# A nanobody against a Lactobacillus DUF1659 protein

A helical leucine stands out on the target, a DUF1659 domain-containing protein from Lactobacillus, because framework and CDR3 side chains of the starting nanobody converge on it. All structures here are modelled, and every effect on binding is a computed judgment of the interface, not a measurement.

Target: MKTNLVEQSVKFGFSGAKYKDNLKERTFKNLKLDADAQKVAQVGRALSTLQKDDGLQSAMLIQHHELELDANE

Starting nanobody: QVQLVESGGRLVQTGGSLRLSCAASGDTFGIYLSGWFRQAPGKEREFVAAIIASDGDTYYADSVAGRFTISRDNAKNTVALQMNSLKPEDTAIYYCAAVQQGPGGELSGYWGQGTQVTVSS

Predicted starting complex, target first:
Amino acid sequence: MKTNLVEQSVKFGFSGAKYKDNLKERTFKNLKLDADAQKVAQVGRALSTLQKDDGLQSAMLIQHHELELDANE
Amino acid sequence: QVQLVESGGRLVQTGGSLRLSCAASGDTFGIYLSGWFRQAPGKEREFVAAIIASDGDTYYADSVAGRFTISRDNAKNTVALQMNSLKPEDTAIYYCAAVQQGPGGELSGYWGQGTQVTVSS
């Protein structure tokens, strides 16, 4: 059975005392399907720098794969 | 040091379009990320959009995805934000931002002075 990656997004977790429970999560949709994970993480670090929080705590790539269903079943 | 100057903010009607521009000057070598944030009265400054200098990859806040487009003019050190289908909740001061990456990987952030966008109903 073939699968196709059809959508990718990222959820960043930013730490900081100004955030409730010291955590702010932000989800960014419509990433390029071939996005480089190291570049995505560095974007999170750059955003943390601009936000002046305590740093990027986590980054999660969220991928949706479509299954190609076999019609001969 | 990097200096950022925004332009293009004005009053527009709901459903209208507006293009913001940001010019970078000074020691611009190593700018890794350019972007836009916005701040409405009484609210925290929030991320809007970013573009990566090396490959042009773009990132958008969920609230503006599909309506706003960030772009970069490589030759002129300028970044633009095309804003379509504007809503009253888009009313804010829009700030240009840049992050410079140094030789050791350290990041330095810079802000412009802001340009006011007002969307009337």

Numbering runs sequentially along each chain, without an antibody scheme. The leucine is target L50, surrounded by binder F37, A97, V99 and W111. Binder CDR1 lies against target Q42, V43 and A46, while CDR2 forms salt bridges with target K32 and K39. All replacements are in the binder.

## Q101→D

With Q101→D in place, the binder is predicted to match the starting design. CDR3's Q101 only grazes target Q42, and aspartate makes no steady contact. Binder D57 gains a salt bridge to target K39, without evident benefit.

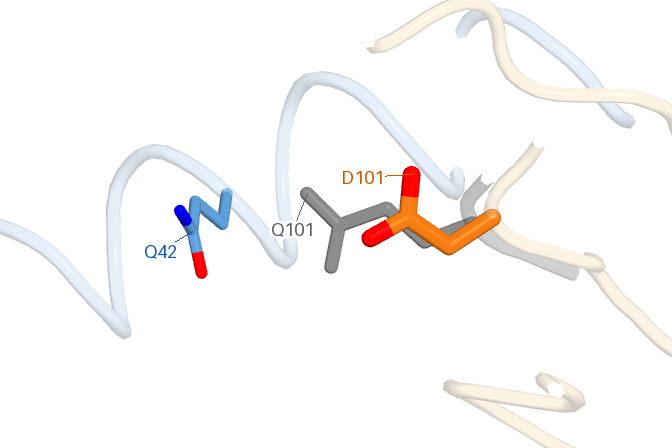
Q101→D near target Q42, with the old side chain gray, the new one orange and target residues blue. Throughout, dashed lines are the polar contacts of just the one model drawn; the discussion ignores those that don't recur across predictions.

## D57→E + A98→Y + V99→F + Q101→Y

Following these replacements, the predicted complex is far less stable. The mutant has no reliable placement on the target. V99 fits against target A46 and L50, so three new CDR3 rings may crowd the helix, though none is tested alone.

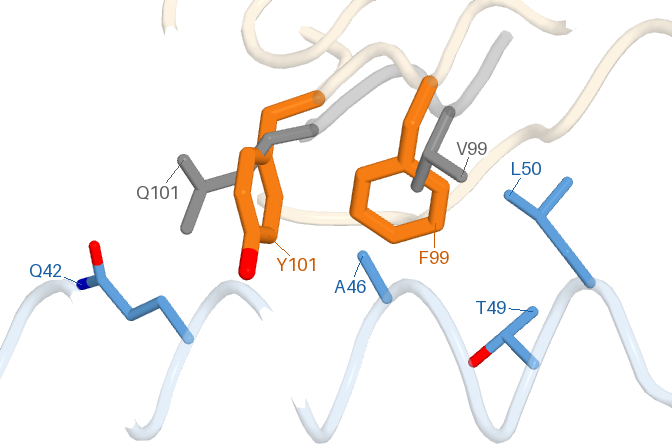
V99→F and Q101→Y with target Q42, A46, T49 and L50.

## Y32→N + Y59→K + L107→Y + Y110→R

Next to the starting design, this mutant is expected to bind far worse. Its position is unresolved. Polar side chains replace Y32, which covers target Q42 and A46, and Y59, which covers target F28, L31 and V43, plausibly removing nonpolar support.

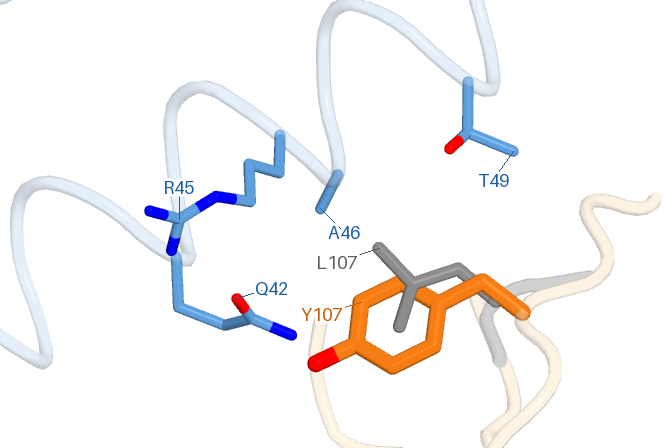
L107→Y laid onto the earlier pose, with target Q42, R45, A46 and T49.

## S108→G

As a variant of the starting design, S108→G is an equally effective binder in the prediction. Either residue merely brushes target T49, so the serine hydroxyl seems dispensable.

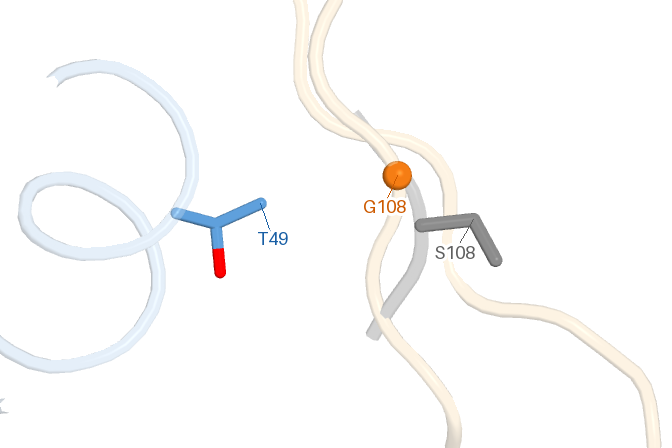
S108→G beside target T49.

## L107→F

Against the starting design, L107→F likely wins on predicted binding. This CDR3 position still rests on target R45, A46 and T49, and a broad ring probably covers that helix surface better than leucine. Binder L33 also reaches target L47, D57 pairs with target K39, and Y60 forms a backbone hydrogen bond with target K29. This becomes the best design so far.

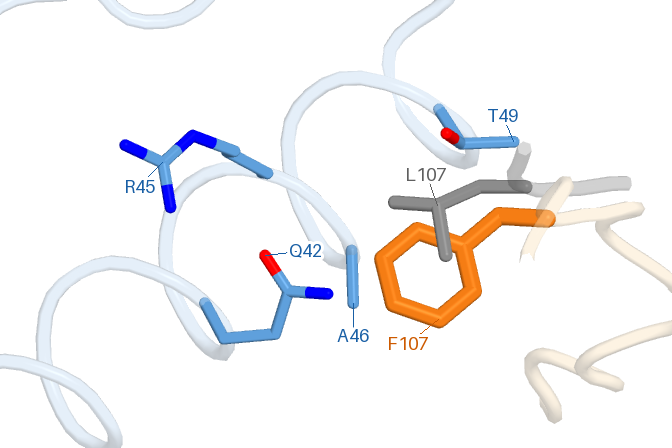
L107→F with target Q42, R45, A46 and T49.

## F29→S + Y32→F + A53→V + S108→P

Applied to the F107 design, this set yields a looser predicted binder. F32 adds contact with target V43, but binder F107 loses target R45, and P108 leaves target T49. Positions 29 and 53 make no steady contact before or after, so any effect of theirs is presumably indirect.

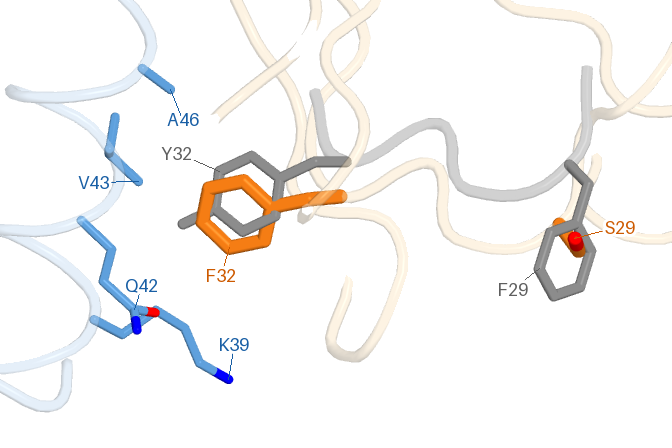
Y32→F and F29→S with target K39, Q42, V43 and A46.

## D55→F + A98→I + F107→Q + S108→R

With these in place, the binder falls far below the best design so far in the model. Q107 trades the ring's helix coverage for a hydrogen bond to target T49. F55 touches target K39 but cannot pair with its charge, while I98 and R108 remain peripheral. Both exchanges could contribute.

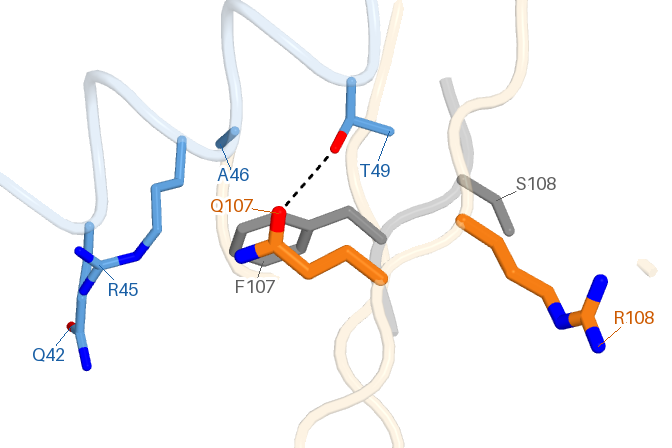
F107→Q and S108→R with target Q42, R45, A46 and T49.

## L33→M + D57→E + T58→D + Y110→E

Following this set, the modelled complex is less stable. M33 touches target A46 as well as L47, while E57 keeps the salt bridge to target K39 but loses the one to K32. The new acids at 58 and 110 find no charged partner, which may outweigh the added packing.

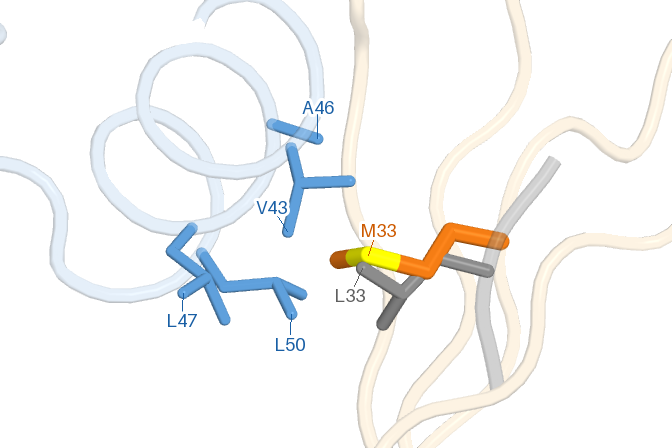
L33→M with target V43, A46, L47 and L50.

## I52→Y + Y59→V + Q101→N + F107→Y

Next to the best design so far, this mutant is predicted to bind far worse. No dependable binding arrangement emerges. Valine is probably too short to replace Y59 across target F28, L31 and V43, but the replacements cannot be judged separately.

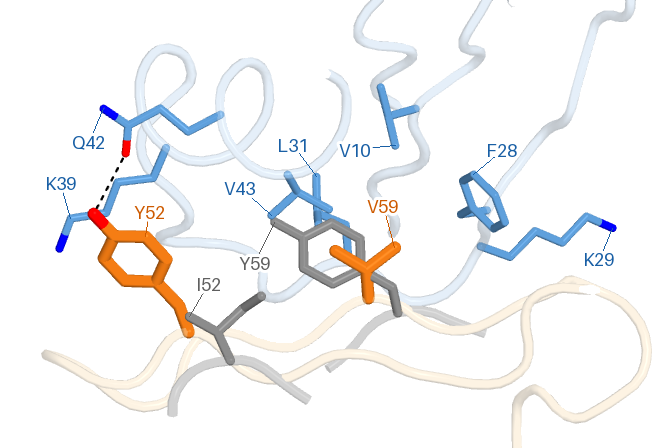
Y59→V and I52→Y with target F28, L31, K39, Q42 and V43.

## L33→E + I52→V + T58→Q + S108→H

As a variant of the best design so far, this is a much weaker predicted binder. E33 brings charge beside nonpolar target V43, A46 and L47, where leucine had rested on L47. V52 loses target K39 and only skims V43. Both changes plausibly weaken the hydrophobic center.

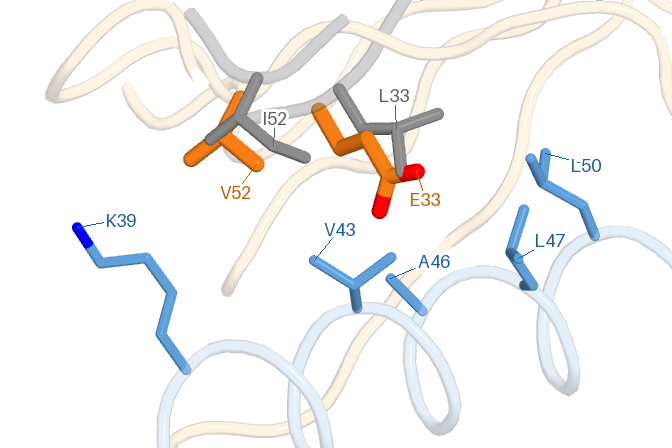
L33→E and I52→V with target K39, V43, A46, L47 and L50.

## D55→S + D57→G + Y59→E + Y110→R

Against the best design so far, this mutant likely loses on computed binding. CDR2 gives up its salt bridges to target K32 and K39, and the binder shifts. E59 moves from target L31 and V43 toward R26 and T27, while S55 bonds backbone to backbone with target K32. These contacts apparently fail to compensate.

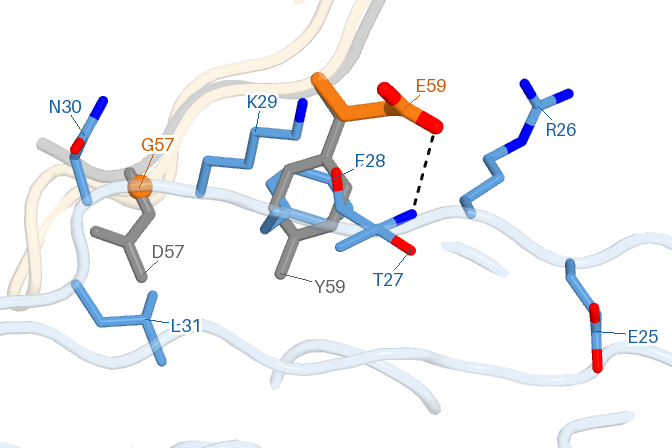
Y59→E and D57→G with target R26 through L31, the old binder laid onto the new pose.

## S108→Q

S108→Q yields a predicted binder equivalent to the best design so far, and is not kept. Glutamine, like serine, just skims target T49, consistent with a tolerant edge position.

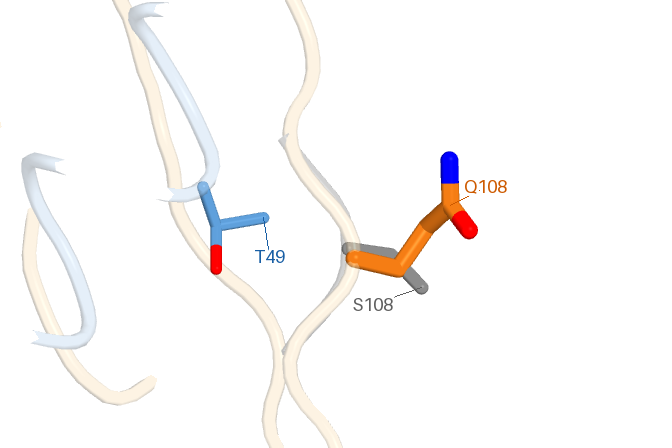
S108→Q beside target T49.

## D55→F

With D55→F alone, the binder is expected to underperform the best design so far. The ring lies against target K39, but that lysine loses its salt bridges to both binder D55 and D57. Nonpolar contact seems a poor substitute for polar partners here.

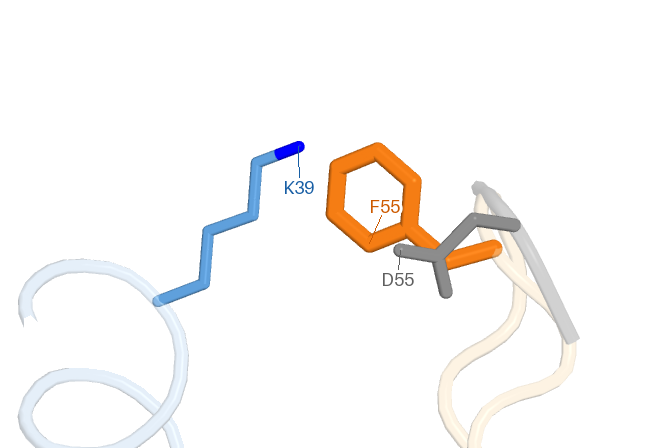
D55→F beside target K39.

## D57→Q + Q101→E + E106→P + G109→E

Following these replacements, the predicted complex is more stable. Q57 exchanges its salt bridges for contact with target L31 and a hydrogen bond to the K32 backbone. Binder D55 also switches from target K39 to a hydrogen bond with K32. E101 hydrogen-bonds to target Q42, E109 touches target T49 and pairs with K52, and P106 makes no steady contact. Credit cannot be divided, and all four carry forward.

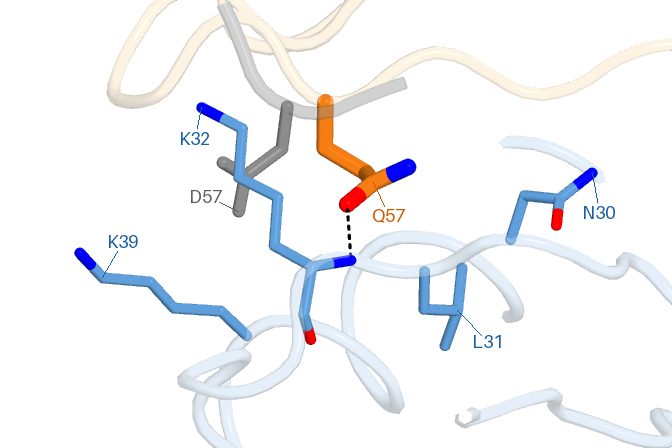
D57→Q with target N30, L31, K32 and K39.

## L33→W + Q57→M + E101→Q + E109→Q

Next to the new best design so far, this mutant binds far worse in the prediction. It finds no convincing position. Tryptophan may be too large against target L47, methionine cannot reproduce Q57's hydrogen bond, and Q109 lacks the charge to pair with target K52.

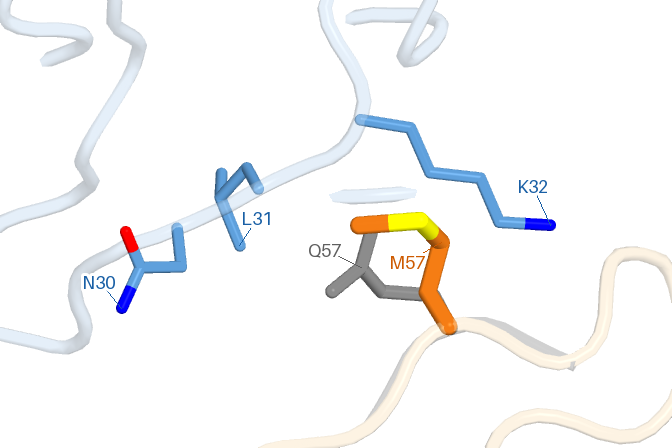
Q57→M laid onto the earlier pose, with target N30, L31 and K32.

## I52→Y + A53→W + G56→E + G105→Y

As a variant of the best design so far, this is a stronger predicted binder. Where I52 touched target V43, Y52 spans K39, Q42 and V43 and hydrogen-bonds to Q42. Binder S54 gains a hydrogen bond to target K39, and L33 moves from target L47 to V43.

W53 and Y105 make no steady contact, and E56 only grazes target K32. Y52 is therefore a plausible contributor, although it is not isolated and also appeared in the poor mutant containing Y59→V. All four carry forward.

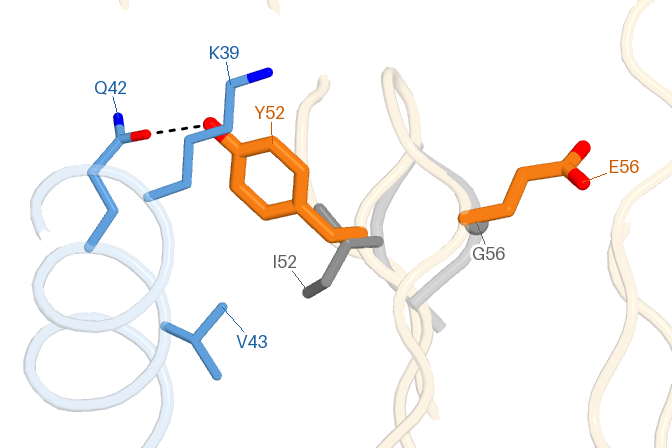
I52→Y and G56→E with target K39, Q42 and V43.

## S54→T

Against the best design so far, S54→T likely ties on predicted binding. Both hydroxyl side chains can bond to target K39, and that hydrogen bond persists. Serine stays.

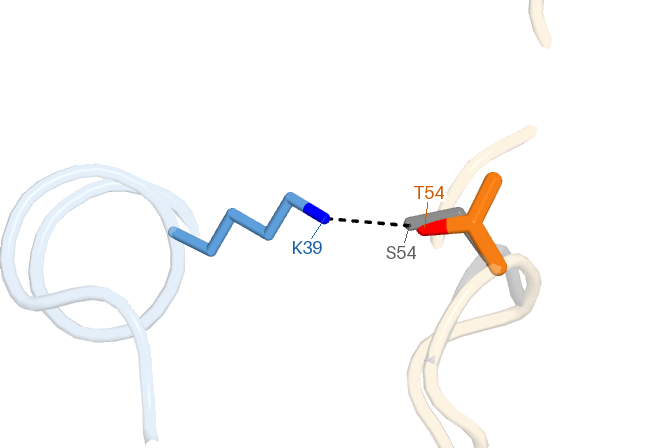
S54→T beside target K39.

## Q57→D

Q57→D yields a far looser predicted binder. Aspartate loses target L31 and the K32 backbone, the binder shifts, and S54's bond to target K39 disappears. D57 served in earlier designs, so the preference for longer, neutral glutamine probably depends on the remodelled loop, perhaps including its acidic neighbor E56.

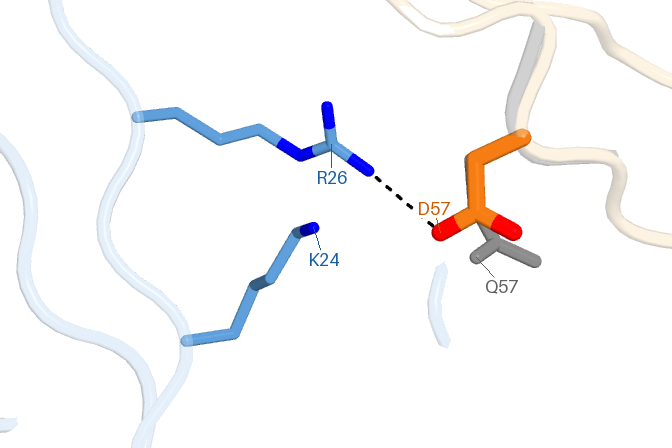
Q57→D with target K24 and R26, the old binder laid onto the new pose.

## What this target wants

The best design overall carries I52→Y + A53→W + G56→E + D57→Q + Q101→E + G105→Y + E106→P + L107→F + G109→E. It has a confidently modelled interface and is predicted to bind far better than the start.

Final nanobody: QVQLVESGGRLVQTGGSLRLSCAASGDTFGIYLSGWFRQAPGKEREFVAAIYWSDEQTYYADSVAGRFTISRDNAKNTVALQMNSLKPEDTAIYYCAAVQEGPGYPFSEYWGQGTQVTVSS

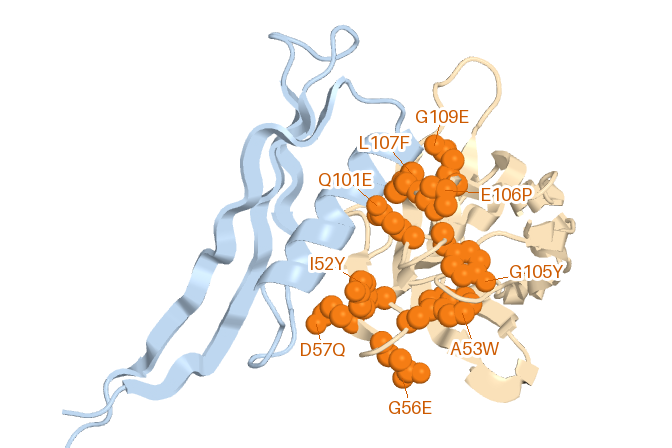
The final complex, with the target pale blue, the binder pale orange and side chains that differ from the start as orange spheres.

The predictions favor nonpolar cover along the target's helix: binder F37, A97, V99 and W111 around L50, L33 on V43, and Y32 over Q42 and A46. Phenylalanine at binder 107, beside target T49, improves on leucine by itself. Binder F47 and Y59 extend the aromatic cover to target F28.

In CDR2, they favor hydrogen-bonding side chains: tyrosine at 52 toward target Q42, serine or threonine at 54 toward K39, and glutamine at 57 toward the K32 backbone. Binder 108 tolerates glycine or glutamine without gain.

The clearest things to avoid are phenylalanine at binder 55 and aspartate at 57 in the final loop. Combined mutants also argue, less directly, against charge or great bulk at 33, extra rings at 98 and 99, and removing the ring at 59.